Engineer: The target is an IS6 family transposase from Thermoplasmatales archaeon, possibly a single domain of it.
Target sequence: MLRSLVTKLSRQWYHKLARLFTNSKKYRRCIAIDETKIKIGNKWHYIWAAIDIETWEILGIMVTDWRTSIDVIKFVRSFLPYCENKSLIKIDRAPWYKWALQRMGLQYEHETFGERNAIEGWFDILKARLEKFWKHFPSNASKESVKRRVTAFVVIYNLEVRIS
Starting design, an 85-residue minibinder: SKRLRRKIREAVRFVKEMLQEMFEDMKEFIKEVQEEKEKNDSISEDDVEEAIEEAQAFFAEMAEELLDLAVRIVKKLLREMKKEQ

Backbone model:
């Protein structure tokens, strides 16, 4: 009964934080893209993140049901506006990246071992911070609600890295 | 260190403004809950207290995150200022 007002409050707050997500458009030499699995209710979903590996800013977040080349194209289009240039894209060897990046005219390289460890570390940090707020999260939450919560914590993360 | 001090002030200002917004949102939430109780006789004072406690718990966790952020930023910048000596 009043539970819906509490849920509305939390959704409005995450929306408020997520709307603060912003990135300056600038030259970005190298951007890593990766995804991680997340379980929402009984279904697995994927959270995609794009990281500027020189500034460590997160340039974009996307939540999908699948990992397809179409998802890669959609995701890359979402963060390219923050780039003045066609950045070098760092990827793992997953099959969905190569065709998508070639179609978009973007150069790519495979992540080094050190870069992969760093990117996995960033996903670990993001997931740990999400865990603090996830416990008030209904098991049937929409992908868009998940995206807003992830984006809210990315806003907090980006503030920290931009100050350093 | 002028640049570093400005960054500290910006981080503190952001956290202060977000905490102020949380306080205002909590006041508005209490108003909304009380209005809903007045519309609906089936809502008890215990229901109202439970909803307020849940909202307080949510905002307490968010405030902790923002304060932790501020502490980490200030500690990092103070270490950078010491290196400049």
């Amino acid at each position: 009964m009043l539970r819906s007002l509490v849920t509305k409050l939390s959704r409005q707050w995450y929306h408020k934080l997520a709307r603060l997500f912003t990135n300056s458009k600038k030259y970005r030499r190298c951007i890593a893209i990766d995804e991680t699995k997340i379980k929402i209710g009984n279904k697995w979903h994927y959270i995609w993140a794009a990281i500027d590996i020189e500034t460590w800013e997160i340039l974009g977040i996307m939540v999908t049901d699948w990992r397809t080349s179409i998802d890669v194209i959609k995701f890359v289009r979402s963060f390219l506006p923050y780039c003045e240039n066609k950045s070098l894209i760092k990827i793992d060897r997953a099959p969905w990246y190569k065709w998508a990046l070639q179609r978009m005219g973007l150069q790519y390289e495979h992540e080094t071992f050190g870069e992969r460890n760093a990117i996995e570390g960033w996903f670990d940090i993001l997931k740990a911070r999400l865990e603090k707020f996830w416990k008030h999260f209904p098991s049937n939450a929409s992908k868009e609600s998940v995206k807003r919560r992830v984006t809210a914590f990315v806003v907090i993360y980006n503030l920290e890295v931009r100050i350093s | 260190s002028k640049r570093l001090r400005r960054k500290i002030r910006e981080a503190v200002r952001f956290v202060k403004e977000m905490l102020q917004e949380m306080f205002e949102d909590m006041k508005e939430f209490i108003k909304e809950v009380q209005e809903e109780k007045e519309k609906n006789d089936s809502i008890s004072e215990d229901d109202v207290e439970e909803a307020i406690e849940e909202a307080q718990a949510f905002f307490a966790e968010m405030a902790e995150e923002l304060l932790d952020l501020a502490v980490r930023i200030v500690k990092k910048l103070l270490r950078e200022m010491k290196k400049e000596q």
Everything here, from the structures to the verdict on each mutant, is computed; none of it is a measured affinity.

Engineer: The first mutation is L69F, in the binder's second helix. L69 lies against the target's I156 and E160. What does a larger, aromatic side chain do there?

Analyst: The modelled interaction gets stronger, so L69F is carried forward as the best design so far. F69 keeps both contacts and adds the target's L159. The likely reason is size: the ring covers more of this greasy patch.

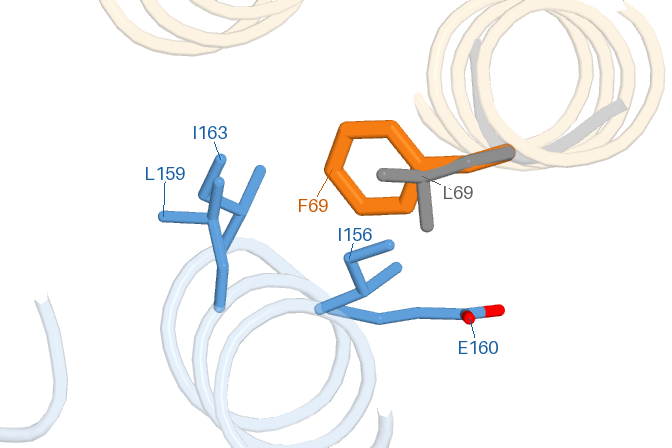
L69F beside the target's I156, L159, E160 and I163, with the old side chain in gray, the new one in orange and the target's residues in blue. Each close-up shows one of several predicted models, with close polar atoms joined by dashes; the text follows the consensus of the predictions, so the two can differ.

Engineer: Next is E54A/E61F/E65L, all on the second helix. E54 touches the target's V6. E61 pairs with K135, hydrogen-bonds to H136 and leans on F133. E65 pairs with R129 and also meets F133. Can the binder spare three acids?

Analyst: Not in this combination: the modelled interaction gets weaker, and the L69F design stays the best. F61 now meets the target's L130, F133 and R149, L65 reaches A152 and F153, and A54 still touches V6. Losing negative charge beside a basic surface probably costs more than the new contacts return, though the trial can't say which mutation matters most.

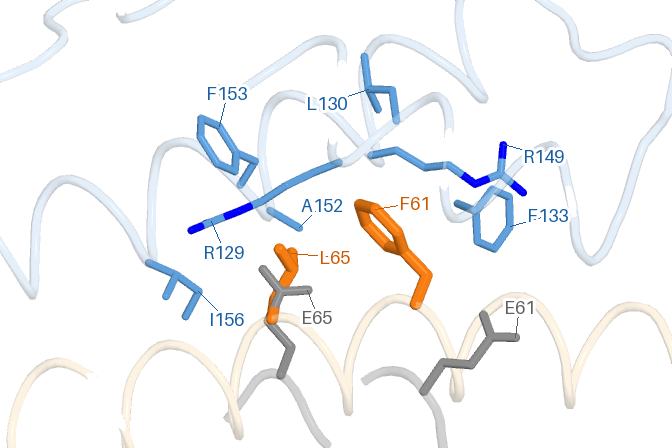
E61F and E65L near the target's R129, L130, F133, R149, A152, F153 and I156.

Engineer: Then K7N/M18L/F69W. On the first helix, K7 hydrogen-bonds to the backbone of the target's I163 and rests on that residue, while M18 sits against W13 and L20. F69 covers I156, L159 and E160.

Analyst: Here the modelled interaction gets much weaker, and the mutant is dropped. Yet N7 keeps both of its contacts, W69 keeps all three, and L18 holds W13 while swapping L20 for L17. Elsewhere, the binder's E21 loses its salt bridge with the target's K16. These contacts don't account for so large a drop, and the three mutations can't be separated.

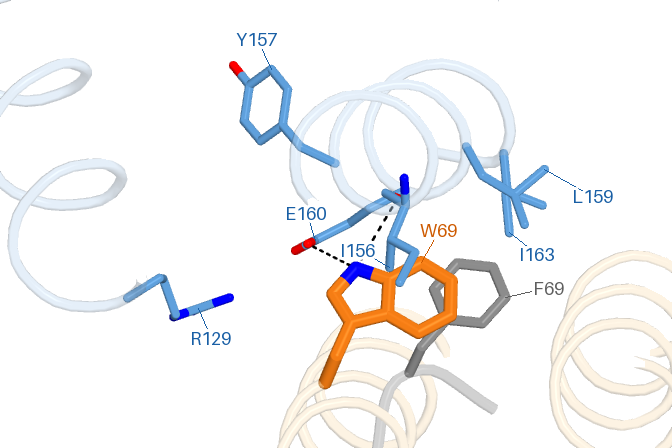
F69W among the target's R129, I156, Y157, L159, E160 and I163.

Engineer: What about A57N/F58E/E61F, three neighbours on the second helix? A57 only grazes the target's H136. F58 lies against S10, W13 and Y14, and E61 has the same K135, H136 and F133 contacts as before.

Analyst: The modelled interaction gets stronger, and all three mutations are carried forward. N57 now rests on the target's F133. E58 forms a salt bridge with R149 and a hydrogen bond with Y14, still touching S10, while F61 lies against Y14 and R149. An acid facing R149 is a plausible part of the gain, but nothing here isolates it.

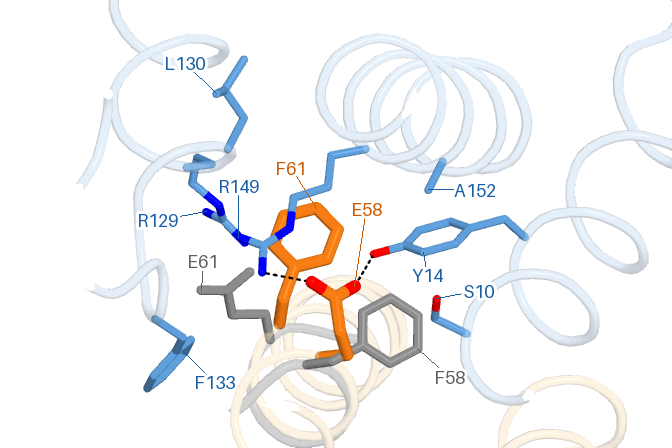
F58E and E61F near the target's S10, Y14, R129, L130, F133, R149 and A152, with the old binder laid onto the new pose.

Engineer: Now E64D alone, again on the second helix. E64 forms a salt bridge with the target's K132 and touches F133. Does one carbon less matter?

Analyst: The modelled interaction is essentially unchanged, so E64 stays. D64 keeps the salt bridge and the F133 contact, which suggests the shorter acid can still reach.

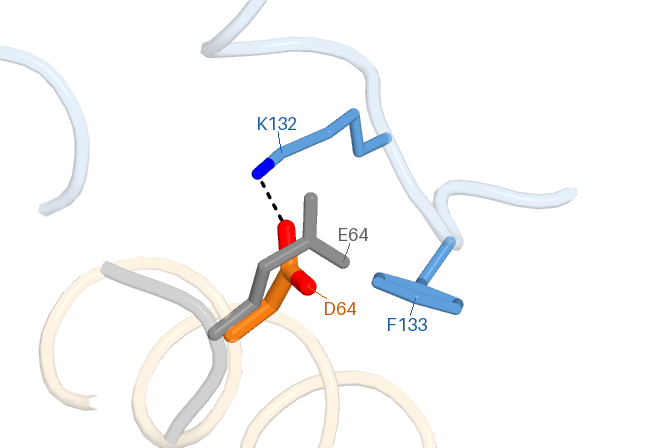
E64D facing the target's K132 and F133.

Engineer: Consider E21K/E58R/R72W. E21, on the first helix, pairs with the target's K16. E58 pairs with R149 and hydrogen-bonds to Y14. R72, further along the second helix, pairs with E160 but also sits near R129.

Analyst: This mutant fares badly: the modelled interaction gets much weaker, and the best design so far stands. K21 now lies against K16, and R58 sits close to R149 while hydrogen-bonding to S10. W72 covers E160 and I163. Two acids facing basic residues have become bases, so repulsion probably contributes, though the share owed to R72W is unknown.

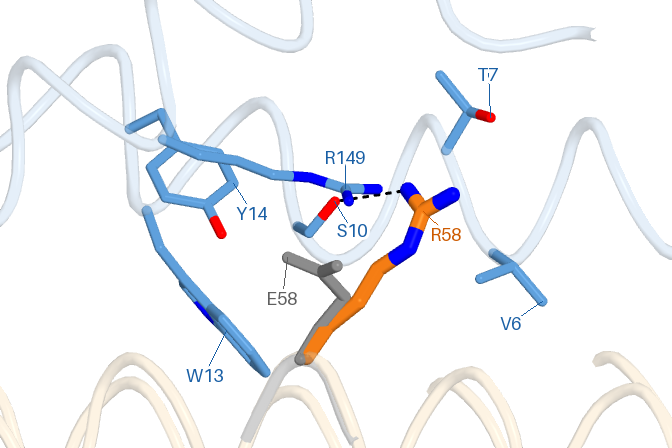
E58R near the target's V6, T7, S10, W13, Y14 and R149.

Engineer: M22F is a single mutation in the first helix. M22 sits against the target's W13. Would two aromatic rings do better?

Analyst: The modelled interaction gets much weaker, so M22 is kept. F22 holds W13 and even gains L17, but the binder's M18 moves off W13 and its I8 leaves I163. Perhaps the stiffer, bulkier ring upsets the packing around it; the contacts at position 22 alone don't explain the loss.

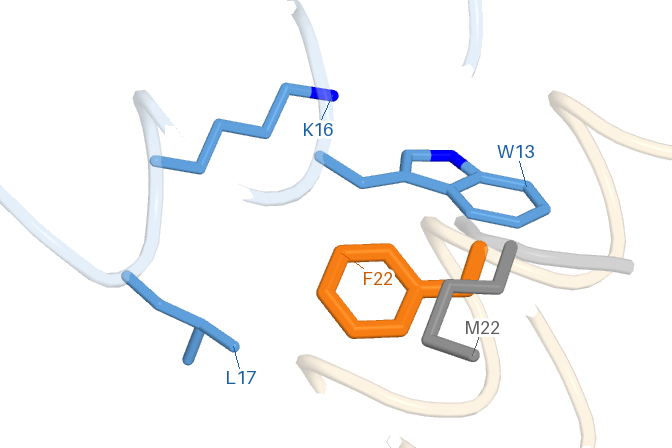
M22F against the target's W13, K16 and L17.

Engineer: Next, E53D, near the start of the second helix. E53 forms a salt bridge with the target's K135. Is this acid as tolerant of shortening as E64?

Analyst: No, the modelled interaction gets weaker and E53 remains. D53 has no steady contact with the target, so the shorter side chain probably falls short of K135.

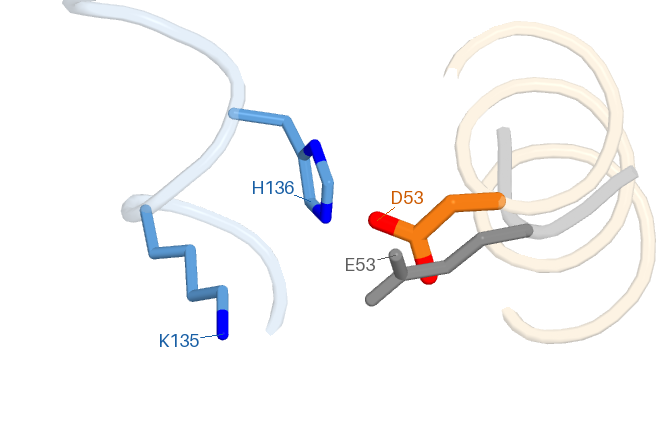
E53D near the target's K135 and H136.

Engineer: E53D returns with two others, as E53D/E64D/E65F. The old residues pair with the target's K135, K132 and R129 respectively.

Analyst: Again the modelled interaction gets weaker, and nothing is carried forward. Neither D53 nor D64 holds a steady contact. F65 stays on R129 and adds F153 and I156, but cannot form a salt bridge. Giving up three charge pairs at once likely outweighs the added aromatic surface.

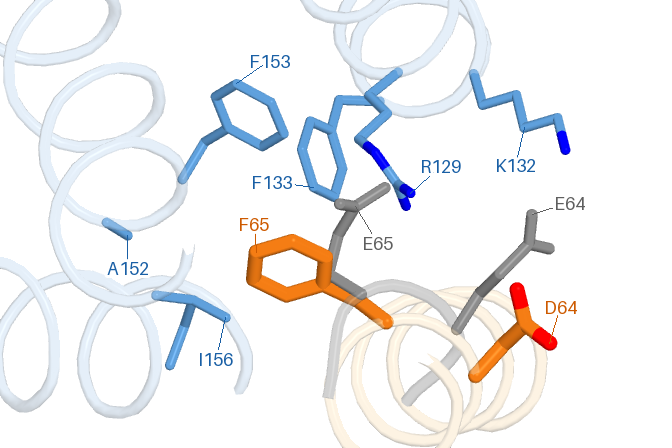
E64D and E65F near the target's R129, K132, F133, A152, F153 and I156.

Engineer: Then M26L/F61R/L66R. M26, on the first helix, touches the target's W13. On the second, F61 lies against Y14 and R149, and L66 against I156.

Analyst: The modelled interaction gets much weaker, leaving the best design so far in place. L26 is only marginally in contact with L9 and W13. R61 reaches F133 and H136 but sits close to R149, while R66 still touches I156. Like charges at R149 are a likely part of the problem, with the other two mutations mixed in.

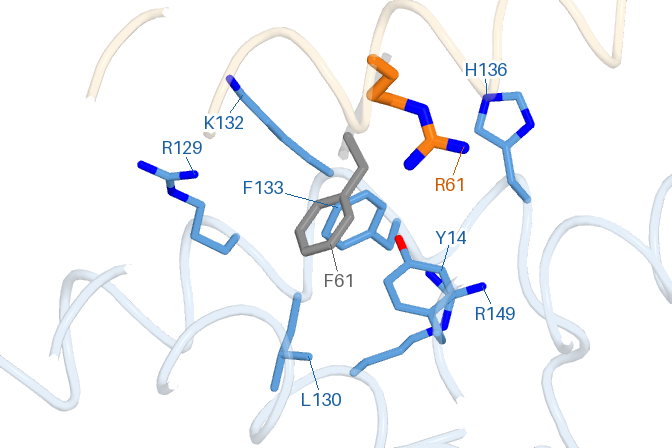
F61R near the target's Y14, R129, L130, K132, F133, H136 and R149.

Engineer: K7F is tried by itself, close to the start of the first helix. In the current pose K7 rests on the target's I163. Does a greasy ring suit that spot?

Analyst: It doesn't appear to: the modelled interaction gets weaker, and K7 stays. F7 still meets I163, but the binder's I8 and F69 lose their contacts with that residue. The large ring may be crowding its neighbours.

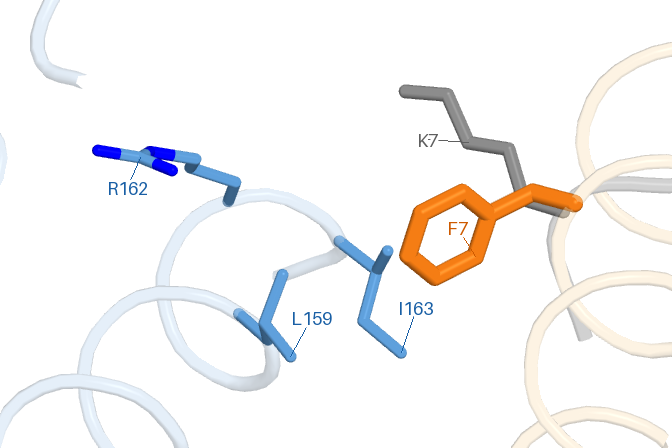
K7F near the target's L159, R162 and I163.

Engineer: And K76R, toward the end of the second helix? K76 touches the target's S164.

Analyst: The modelled interaction holds level, so K76 is retained. R76 gives up S164 and forms a salt bridge with E160. Both residues are positively charged, which may be why the exchange comes out even.

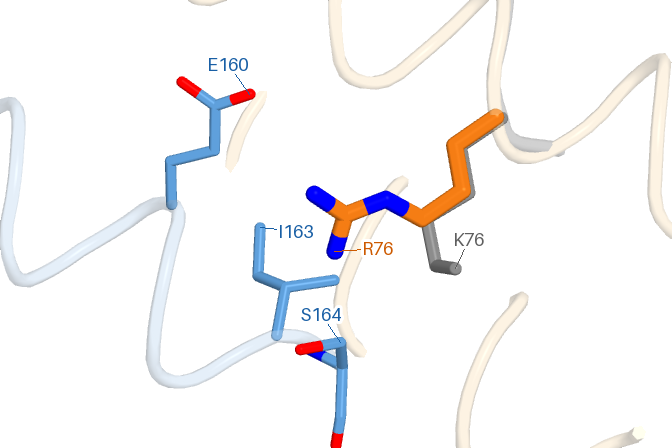
K76R near the target's E160, I163 and S164.

Engineer: Now M18L/E54A/F59E. M18 lies against the target's W13 and K16, E54 against V6, and F59, on the second helix, against W13.

Analyst: The modelled interaction gets weaker, and the mutant is set aside. L18 touches only L17, while A54 and E59 keep their old contacts. A charged side chain is probably a poorer partner for W13 than an aromatic one, but this trial doesn't separate F59E from the rest.

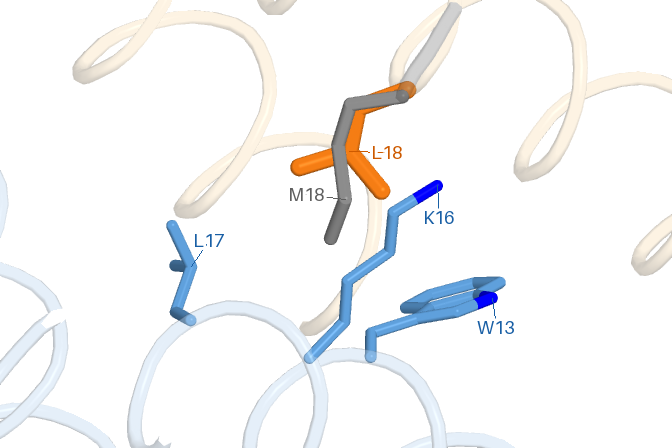
M18L near the target's W13, K16 and L17.

Engineer: L4M/E21R/E58D comes next. L4, on the first helix, touches the target's I163. E21 pairs with K16, and E58 with R149, alongside a hydrogen bond to Y14.

Analyst: Once more the modelled interaction gets weaker, and the old residues stay. M4 has only a loose hold on I163 and S164. D58 keeps the R149 salt bridge but hydrogen-bonds to S10 instead of Y14. R21 now faces K16 with like charge, a likely contributor to the loss.

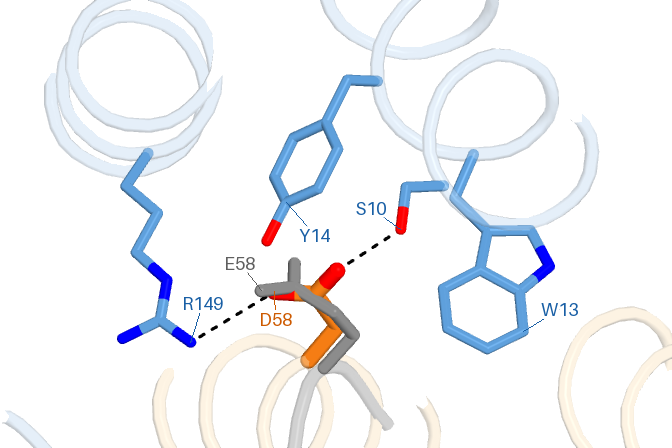
E58D near the target's S10, W13, Y14 and R149.

Engineer: N57K tests the second helix alone. N57 rests on the target's F133. Can a longer, charged side chain do more?

Analyst: The modelled interaction gets weaker, so N57 is kept. K57 makes only slight contact with F133 and W134, and the binder's E53 loses its salt bridge with K135. Another positive charge near K135 is probably unhelpful.

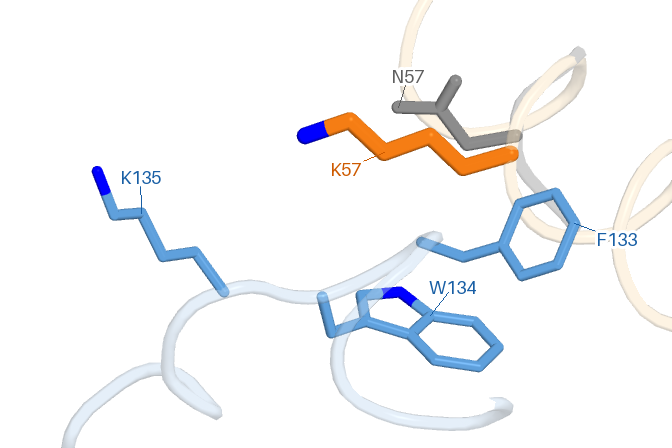
N57K near the target's F133, W134 and K135.

Engineer: Try F14M/M62L/E65L. F14, on the first helix, lies against the target's L17 and L20. M62 touches W13, Y14, L17 and A152, and E65 pairs with R129.

Analyst: There is no real change in the modelled interaction, and the best design so far is kept. L65 reaches A152, F153 and I156, whereas M14 has little hold on L20 and L159, and L62 retains only W13 and Y14. Better hydrophobic cover at 65 may be offsetting thinner cover at the other two.

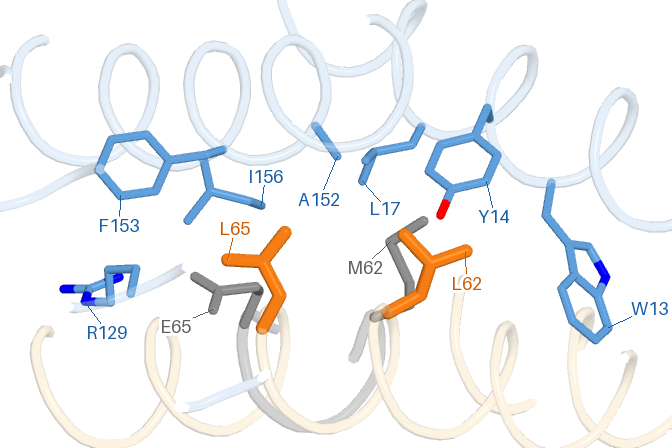
M62L and E65L near the target's W13, Y14, L17, R129, A152, F153 and I156.

Engineer: E65L also appears in A55I/E65L/I73V, all on the second helix. A55 is only just within reach of the target's V6 and L9, E65 pairs with R129, and I73 touches I163.

Analyst: This time the modelled interaction gets stronger, and all three mutations are carried forward. I55 lies against L9, S10 and W13, L65 covers A152, F153 and I156, and V73 touches E160 as well as I163. Added hydrophobic cover is the likely reason, with the credit shared among the three.

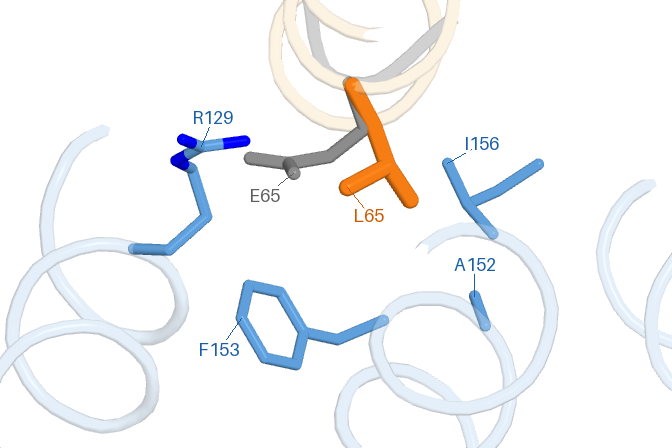
E65L near the target's R129, A152, F153 and I156.

Engineer: Which design ends up best overall?

Analyst: That last mutant. It combines L69F, A57N/F58E/E61F and A55I/E65L/I73V, and its predicted interaction is much stronger than the starting design's.
Final design: SKRLRRKIREAVRFVKEMLQEMFEDMKEFIKEVQEEKEKNDSISEDDVEEAIEEIQNEFAFMAELLLDFAVRVVKKLLREMKKEQ

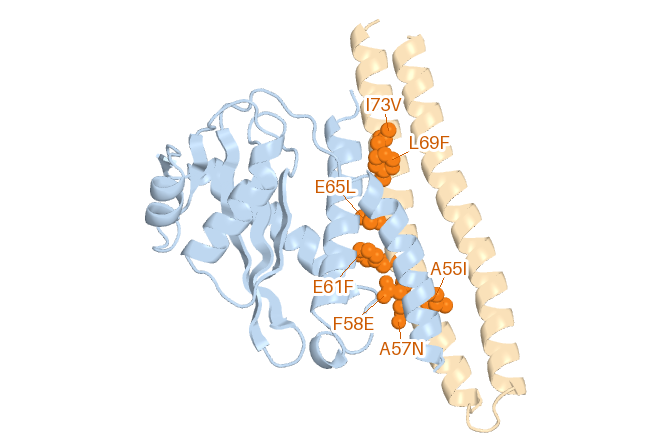
The whole final complex, with the target in pale blue, the binder in pale orange and the side chains that differ from the start as orange spheres.

Engineer: So what does this target want from a binder?

Analyst: The predictions favor two helices that combine hydrophobic cover with well-placed acids. On the first helix, M18, M22 and M26 serve the target's W13 and L17 region, and M22 should stay flexible rather than aromatic. On the second, I55 and F59 cover W13, while F69 suits I156 and L159. Tryptophan at 69 appears only in a much weaker combination, so its own effect is unknown.

Position 65 is less settled. Leucine there appears in weaker, unchanged and stronger mutants, so its value seems to depend on its companions.

Engineer: And the charges?

Analyst: The target's K16, K132, K135 and R149 favor acids opposite them: E21, E64, E53 and E58. Length matters at 53, where aspartate alone weakens the prediction, but not noticeably at 64 when changed alone. At the far end, K7 is preferred to phenylalanine, and position 76 accepts lysine or arginine.

What to avoid is added positive charge near K16, K135 or R149. N57K is weaker by itself; the bases tried at 21, 58 and 61 also sit in weaker mutants, but always with other mutations. The other caution is that a bigger side chain isn't automatically better: M22F and K7F both keep their main contact, yet the modelled interaction weakens.